# A nanobody interface on a type III secretion needle subunit

The target was an EscF/YscF/HrpA family protein from Alteromonadales, the major subunit of a type III secretion needle. The site was an almost entirely helical surface, with aliphatic side chains bordered by polar and acidic ones. The binder was a 116-residue nanobody. All structures and changes in binding came from a computational model that judged predicted interfaces, and none was measured.

Target sequence: MAITWSAIEHKVYDTDKGNLKTVSTELQEVADATAGTLDSALADLKNDPNNPAMLANFQASVNEYSVVMSLVATVQKSIKDAMSTIVQKMG

Starting nanobody: EVQLVESGGGQVETGGSLRLSCQASGSTFSKYAMAWFRQRPGKEREFVATILPITRATTYGSSVKGRFTISRDNAKSTVYLQMNSLKPEDTAVYYCYADGAGLKSWGQGTQVTVSS

In silico complex, binder last:
């Protein structure tokens, strides 16, 4: 019998909807948006390179992107750990 | 590195509300992504909510979206989780989490019990 994503998601998050897909998708969308914000901040800095406000904005954008990527990894690990536990219990 | 202490857990009836707090100590709270995770009985730890440090953008797990609200007060180095319309399946140990780009800190957790 094949393991379905719905059965895994119910065990992990106790939900009958695509919570696994939804959480992963929403976090990836935030990461993409922060990457876009970082690109914009870099462009602004290149356009006005001696402006301290542009440098501060760029540095803040780098920081936010970095923490988002670390958070995504942490959430993905918790999902992977839960999936591993479910697979072990099925075998 | 940052140290985290959760508070506000307890027992509440179905349909009730609780507000969790997480007090951070240490430097640079304002640069950390703050999040809540929970571990329900017999389950692995799962993501609940996060709030980013600069944009304040939030993301929620689908099982809590619309019922829970995460917020932060950088002046008080505190993150909150307002939990409304609580259900028995929300019973869990709730953990505060801080991420400073690989500098990860977890609180020790606070128990939330939702009775029918």
């Amino acid at each position: 019998m094949a393991i379905t994503w719905s059965a895994i998601e119910h065990k992990v998050y106790d939900t009958d909807k695509g919570n696994l897909k939804t959480v992963s998708t929403e976090l990836q969308e935030v990461a993409d948006a922060t990457a876009g914000t970082l690109d914009s901040a870099l462009a602004d800095l290149k356009n006005d390179p001696n402006n301290p406000a542009m440098l501060a904005n760029f540095q803040a954008s780098v920081n936010e992107y970095s923490v988002v990527m670390s958070l995504v990894a942490t959430v993905q690990k918790s999902i992977k750990d839960a999936m591993s536990t479910i697979v072990q219990k099925m075998g | 590195e940052v140290q985290l202490v959760e508070s506000g857990g307890g027992q509440v009836e179905t349909g009730g509300s609780l507000r969790l707090s997480c007090q951070a100590s240490g430097s640079t709270f304002s640069k950390y992504a703050m999040a809540w995770f929970r571990q329900r009985p017999g389950k692995e730890r799962e993501f609940v909510a996060t709030i980013l440090p600069i944009t304040r953008a939030t993301t929620y797990g689908s099982s809590v979206k619309g019922r829970f609200t995460i917020s932060r007060d950088n002046a008080k180095s505190t993150v909150y989780l307002q939990m409304n319309s609580l259900k028995p399946e929300d019973t869990a140990v709730y953990y505060c989490y801080a991420d400073g780009a690989g500098l990860k800190s977890w609180g020790q957790g606070t128990q939330v019990t939702v009775s029918s």

Residues were numbered sequentially along each chain, without an antibody numbering scheme. At the start, the nanobody's CDR2 lay against the target's Leu27, Glu64 and neighbouring residues, and CDR3 met Ser70, Leu71 and Thr74. The framework covered target Val23 and Val75 and formed salt bridges with Asp14 and Glu26. A script chose the mutations, all in the nanobody, and each mutant was built from and compared with the incumbent, the best design up to that point.

## The base of CDR3 and the CDR2 contact strip

Under Y97M, predicted binding to the target was worse. Tyr97, at the base of CDR3, had packed against the target's Leu71 and Thr74 and hydrogen-bonded to Thr74. The mutant could not be placed on the target with confidence, so its contacts were unknown. Methionine offers neither a flat ring nor a hydroxyl, and either loss may have mattered.

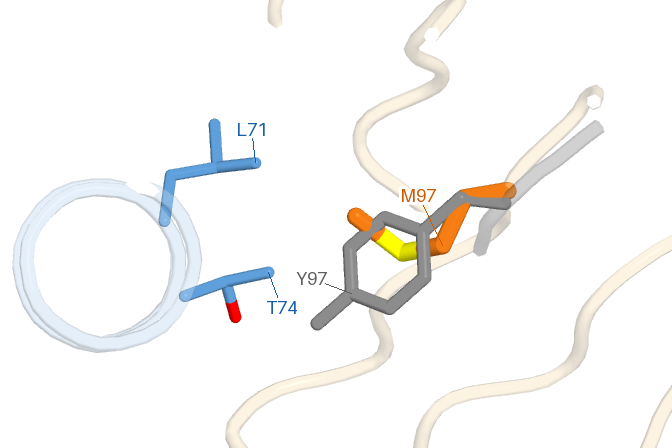
Y97M beside target Leu71 and Thr74, with the old side chain in gray, the new one in orange and target residues in blue. Dashes in these pictures mark polar contacts in a single prediction; a bond that most other predictions lack is treated as absent in the text.

When I54Q was introduced, the computed verdict was an improvement. Ile54 in CDR2 had rested on target Ala60 and Glu64, with a backbone hydrogen bond to Glu64. Glutamine kept these contacts and added hydrogen bonds to target Asn57 and the backbone of Ser61. Its methylene groups apparently preserved the packing while its amide reached polar partners that isoleucine could not use. This mutant became the incumbent.

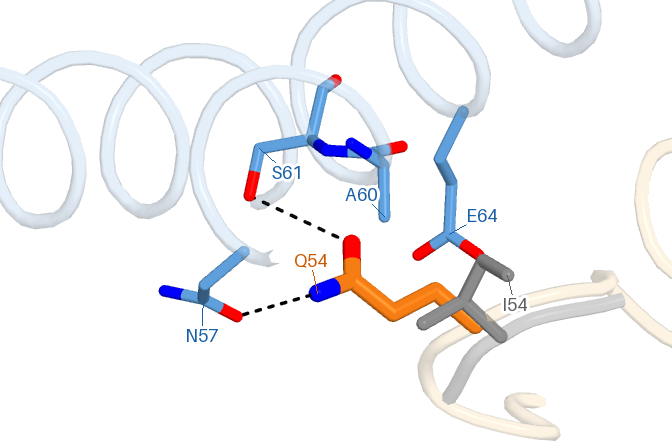
I54Q with target Asn57, Ala60, Ser61 and Glu64.

What A57L/T59V did to modelled binding was strengthen it. In CDR2, Ala57 had made no consistent contact and Thr59 had packed on target Leu27. Leu57 now reached target Val30, and Val59 covered Glu26, Leu27 and Val30. The nanobody's Leu52 also met Val30, while its Ser62 lost a hydrogen bond to target Asn19. A small hydrophobic cluster around Val30 probably explained the gain, although the two contributions could not be separated. Both mutations were carried forward alongside I54Q.

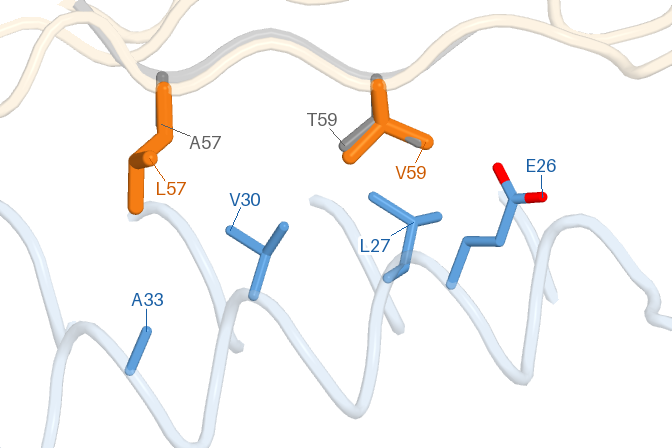
A57L/T59V with target Glu26, Leu27, Val30 and Ala33.

## The loops around target Val67 and Leu71

For P53F, the prediction was binding greatly weakened relative to the incumbent. Pro53 in CDR2 had packed on target Glu64 and Val67. Phenylalanine retained both, reached Asn63 and made a backbone hydrogen bond to Glu64, and a few contacts appeared elsewhere. However, nanobody Lys31 lost its backbone hydrogen bond to target Asn63, Ala33 left Val67, and Gln54 left Ala60. The bulky ring, or the loss of proline's backbone constraint, seemed to have unseated its neighbours.

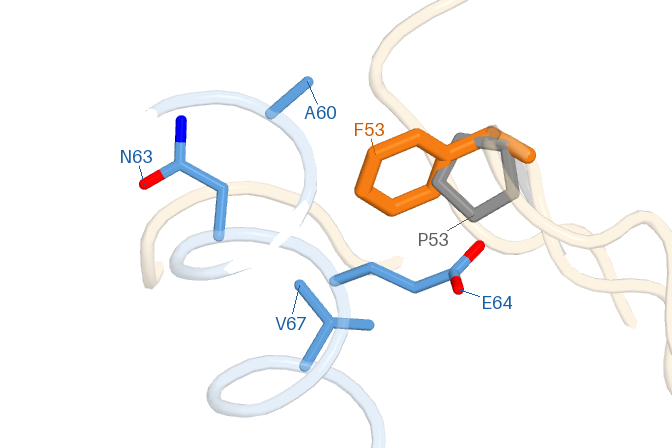
P53F with target Ala60, Asn63, Glu64 and Val67.

Under A33L, binding was expected to be worse. Ala33 in CDR1 had touched only target Val67, whereas leucine also reached Val68 and Leu71. Despite further packing gains nearby, the nanobody's Tyr97 lost both its hydrogen bond and its packing with target Thr74, and Asp99 no longer packed on Ser70. The extra bulk plausibly displaced CDR3, so that a better-filled patch came at the expense of the one beside it.

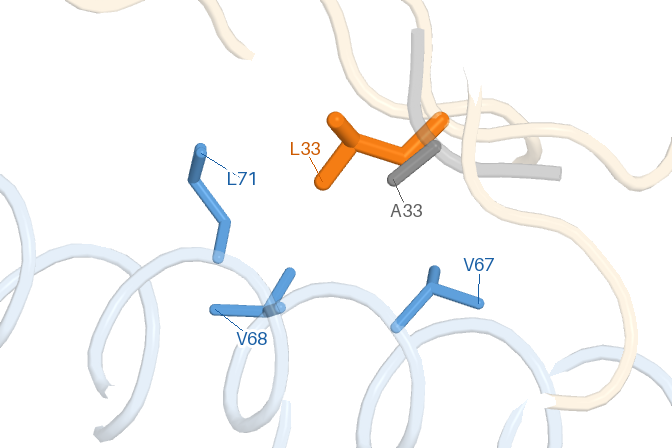
A33L with target Val67, Val68 and Leu71.

With T55S/Y97G introduced, the model's verdict was severe impairment. Thr55 in CDR2 had packed on target Glu64 and hydrogen-bonded to it through both backbone and side chain, while Tyr97 had covered Leu71 and Thr74. No reliable pose emerged. Serine keeps the hydroxyl and gives up only a methyl group, whereas glycine removes the whole side chain. Given Y97M, the missing tyrosine was the likelier cause, but T55S was never tested alone.

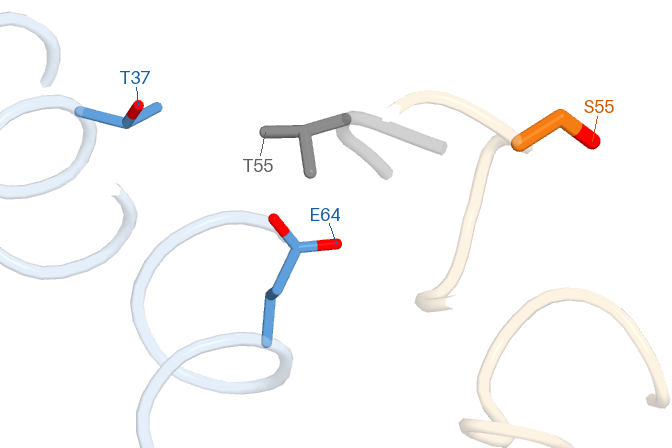
T55S with target Thr37 and Glu64, the mutant laid onto the incumbent's pose.

The computed effect of G100M was to weaken binding greatly. Gly100 in CDR3 had only grazed target Val67, and methionine did no more. Meanwhile, the nanobody's Pro53 lost its packing on Val67 and Asp99 its packing on Ser70. The loop may have needed glycine's conformational freedom, or simply lacked room for a large side chain.

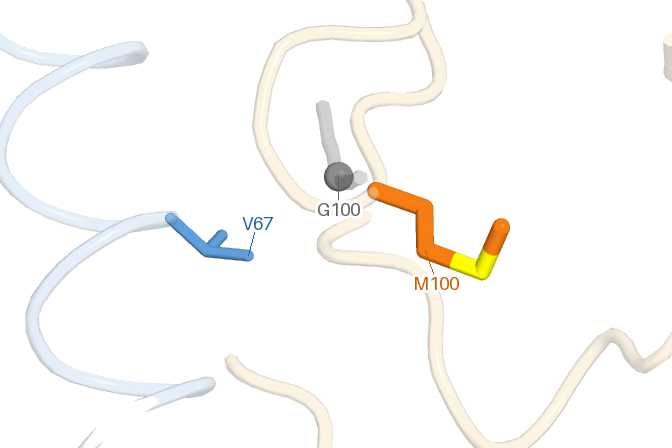
G100M with target Val67.

The prediction for D99S was weaker binding than the incumbent's. Asp99 in CDR3 had hydrogen-bonded to target Ser70 and packed against it. Serine kept a hydrogen bond there and added one to the backbone of Val67, but the packing disappeared, as did the bond from nanobody Lys104 to target Thr74. Aspartate's greater reach or its charge may have helped organize this polar corner.

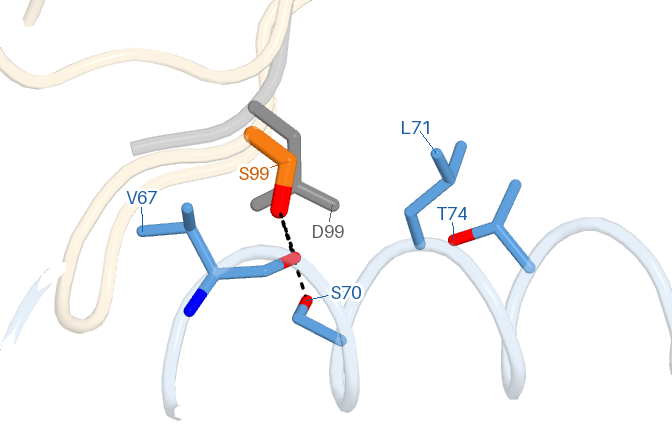
D99S with target Val67, Ser70, Leu71 and Thr74.

## The CDR2 edge and the neighbouring CDR3 loop

Under Q54V/D99I, predicted binding was far worse. Val54 kept its packing and backbone bond with target Glu64 but lost glutamine's hydrogen bonds to Asn57 and Ser61 and its contact with Ala60. Ile99 packed on target Ser70 without aspartate's hydrogen bond. Nanobody Ala33 and Pro53 also left Val67, and Lys104 lost Thr74. Stripping polar groups from two sites that had used them was the probable cause, though this mutant could not apportion the loss.

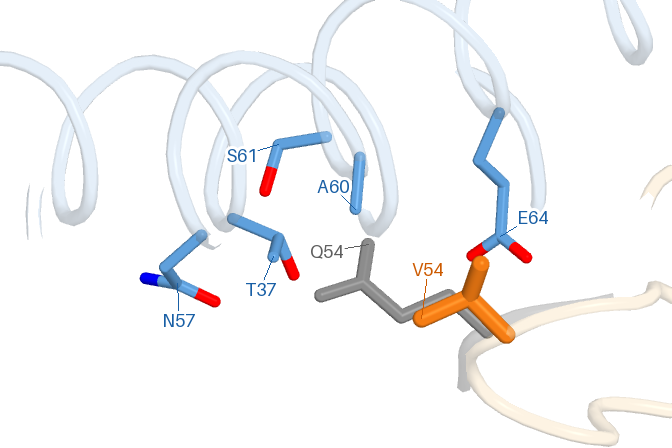
Q54V, from the Q54V/D99I mutant, with target Thr37, Asn57, Ala60, Ser61 and Glu64.

When Q54I restored the original residue, the verdict for modelled binding was a large impairment. Isoleucine held only target Glu64, giving up the bonds to Asn57 and Ser61 and the packing on Ala60. A new contact between nanobody Ala101 and target Ser66 did not compensate. This reversion supported the inference that the amide mattered, even with Leu57 and Val59 in place.

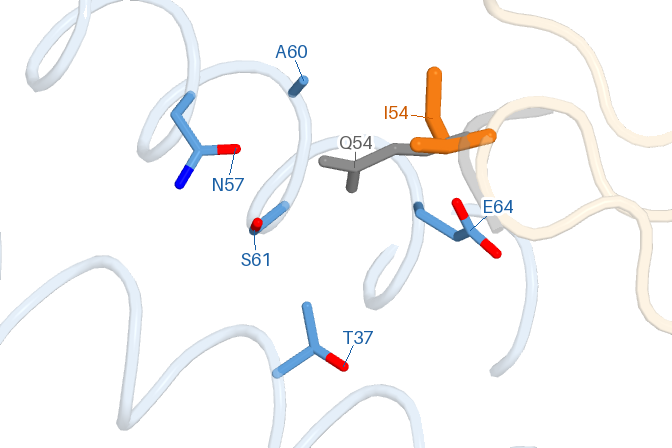
Q54I with target Thr37, Asn57, Ala60, Ser61 and Glu64.

What V59M did, in the model, was weaken binding. Methionine touched the same target residues as valine, namely Glu26, Leu27 and Val30, but the nanobody's Leu52 and Leu57 both lost their hold on Val30. The longer side chain appeared to crowd its partners out of the cluster, suggesting that hydrophobicity here had to come in a compact shape.

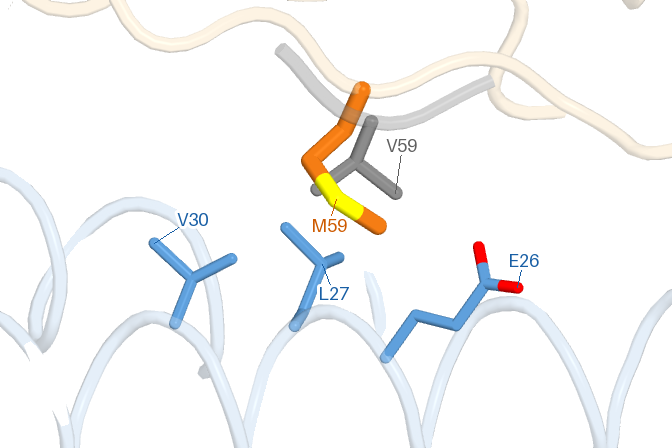
V59M with target Glu26, Leu27 and Val30.

For P53R, the computed call was much weaker binding. Proline had sat against target Glu64 and Val67, and the arginine mutant yielded no trustworthy pose. A salt bridge to Glu64 might have seemed chemically attractive, but there was no sign of such a benefit. As with phenylalanine, a large residue lacking proline's rigidity apparently did not suit this position.

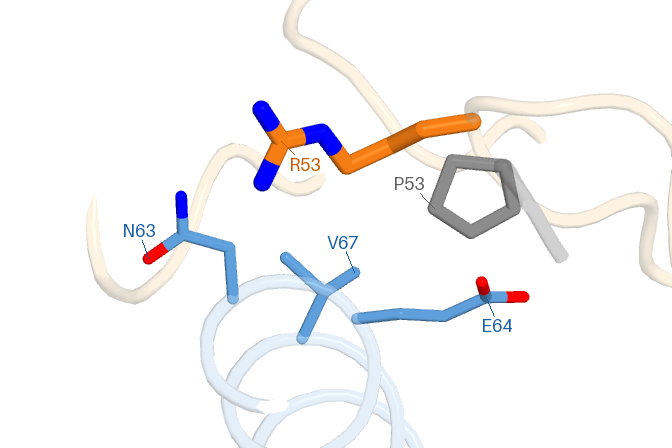
P53R with target Asn63, Glu64 and Val67.

Under Q54V alone, binding was predicted to be worse. Valine preserved the packing on target Ala60 and Glu64 and the backbone bond to Glu64, and nanobody Ser62 regained its bond to target Asn19. The hydrogen bonds to Asn57 and Ser61 were again absent, which pointed to them as glutamine's advantage over both aliphatic residues. The milder loss than with Q54V/D99I implied that D99I had added a cost of its own.

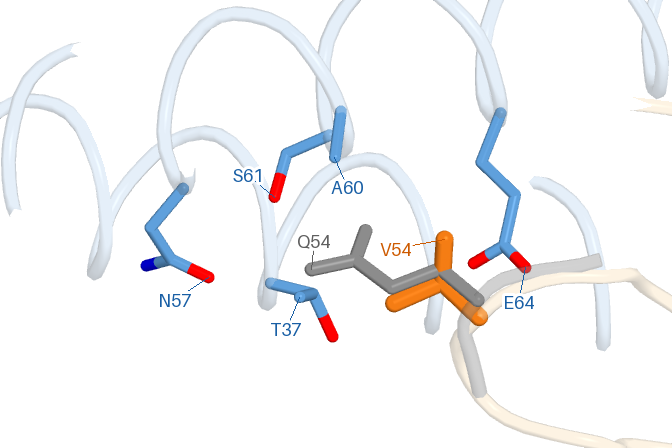
Q54V with target Thr37, Asn57, Ala60, Ser61 and Glu64.

Once G100L was introduced, the computed verdict was a large impairment. Where glycine had brushed target Val67, leucine made only glancing contact with Asn63 and Val67. Nanobody Ser62 gained packing on target Thr22, but Asp99 stopped packing on Ser70, just as with G100M. Both large side chains thus seemed to disturb the adjacent residue without gaining a firm contact themselves.

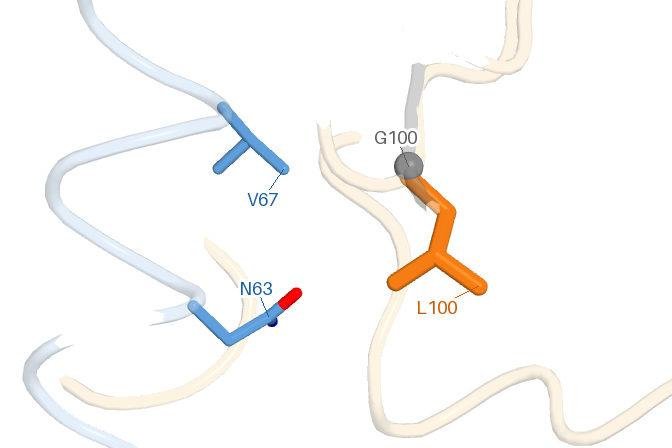
G100L with target Asn63 and Val67.

## The aliphatic patches and the flanks of CDR3

What V59T/D99S did to expected binding was weaken it sharply. Val59 had covered target Glu26, Leu27 and Val30, and Asp99 had engaged Ser70, but the mutant's position on the target remained uncertain. Because D99S alone had been less damaging, V59T probably contributed. Threonine matches valine's shape but brings a hydroxyl to a largely nonpolar patch.

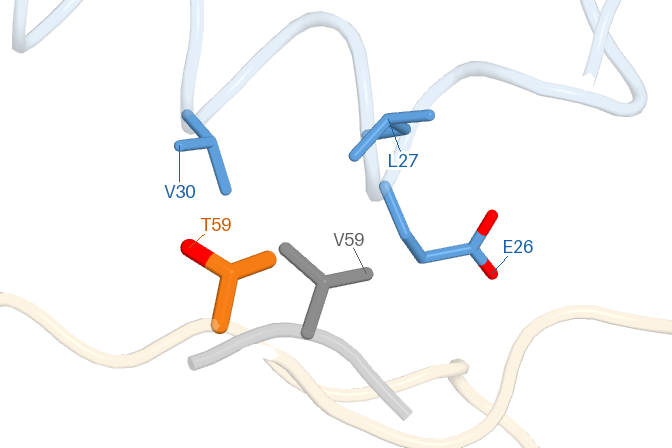
V59T, from the V59T/D99S mutant, with target Glu26, Leu27 and Val30.

The prediction for L52M/Y97R was binding far below the incumbent's. Leu52 in CDR2 had bridged target Val30, Glu64 and Val68, while Tyr97 had lain on Leu71 and Thr74. The model found no dependable arrangement for this mutant. Methionine exchanged a branched side chain for a more flexible one and arginine put a charge in place of a ring, but their effects could not be distinguished here.

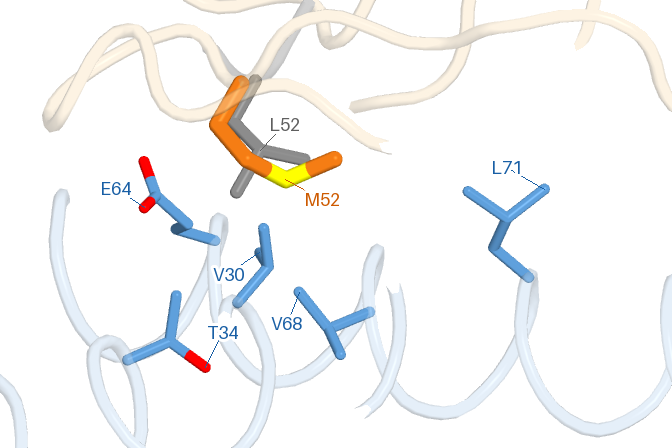
L52M, from the L52M/Y97R mutant, with target Val30, Thr34, Glu64, Val68 and Leu71.

Under Y97R alone, modelled binding was also far worse. Again no pose was convincing, so this mutation sufficed for a large loss and the effect of L52M remained unknown. Methionine, glycine and arginine had each accompanied an uncertain pose, suggesting that tyrosine's ring and hydroxyl suited the mixed surface of target Leu71 and Thr74.

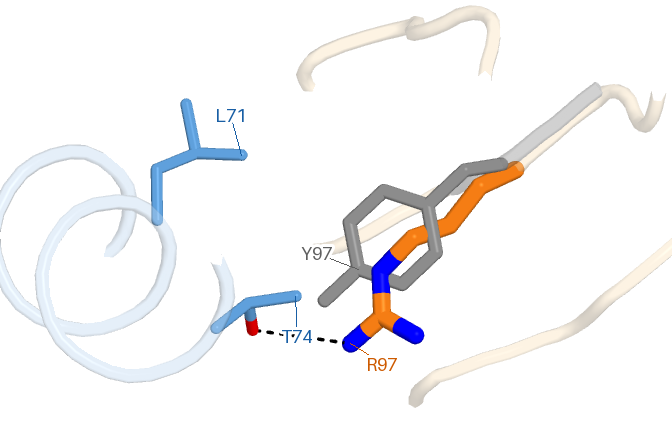
Y97R with target Leu71 and Thr74.

When G102R was introduced, the predicted verdict was an improvement. Neither glycine nor arginine at this CDR3 position made a lasting contact with the target. However, nanobody Ala101 now packed on target Ser66 and Val67, and Lys104 moved its hydrogen bond from Thr74 to Ser70. Arginine may have favoured a better-fitting loop conformation, but no direct contact explained the gain. The mutation was retained.

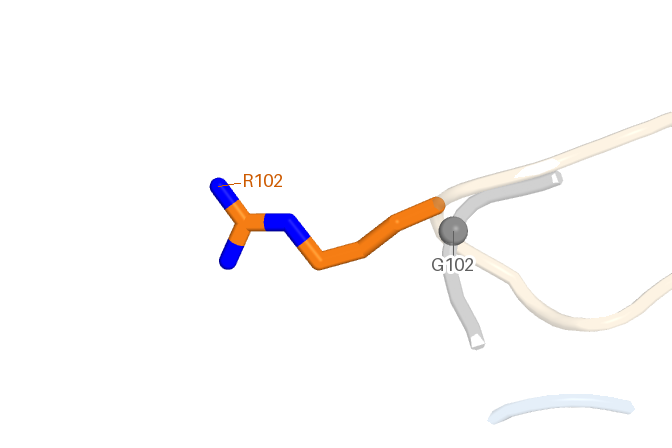
G102R, with no target residue close enough to be drawn.

## The assembled interface

The best design overall carried I54Q/A57L/T59V/G102R. Its predicted binding was far better than that of the starting nanobody, and its interface was modelled with confidence.

Final nanobody: EVQLVESGGGQVETGGSLRLSCQASGSTFSKYAMAWFRQRPGKEREFVATILPQTRLTVYGSSVKGRFTISRDNAKSTVYLQMNSLKPEDTAVYYCYADGARLKSWGQGTQVTVSS

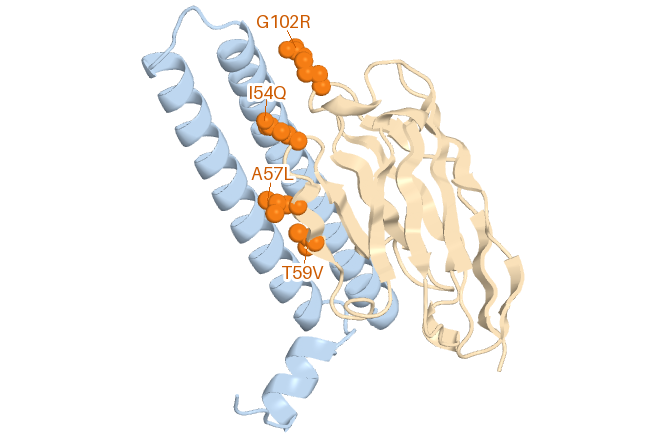
The whole final complex, with the target in pale blue, the nanobody in pale orange and the side chains that differ from the start as orange spheres.

The predictions favoured a binder that matched the target's chemistry patch by patch. Target Leu27 and Val30 suited a close-fitting aliphatic cluster, supplied by nanobody Leu52, Leu57 and Val59. Target Asn57 and Ser61 suited the hydrogen-bonding amide of Gln54, while Thr55 held Glu64. In CDR3, the preferred residues were Tyr97 against target Leu71 and Thr74 and Asp99 against Ser70, with Arg102 apparently helping indirectly. The framework's packing on target Val23 and Val75 and its salt bridges to Asp14 and Glu26 were present in both the starting and final designs but went untested.

Around target Val67, the predictions favoured keeping the nanobody's Ala33, Pro53 and Gly100 compact. They argued against bulk at those positions, aliphatic residues at 54, a longer or more polar residue at 59, and the tested replacements for Tyr97 and Asp99. A larger side chain was generally a poor exchange when it cost its neighbours their contacts.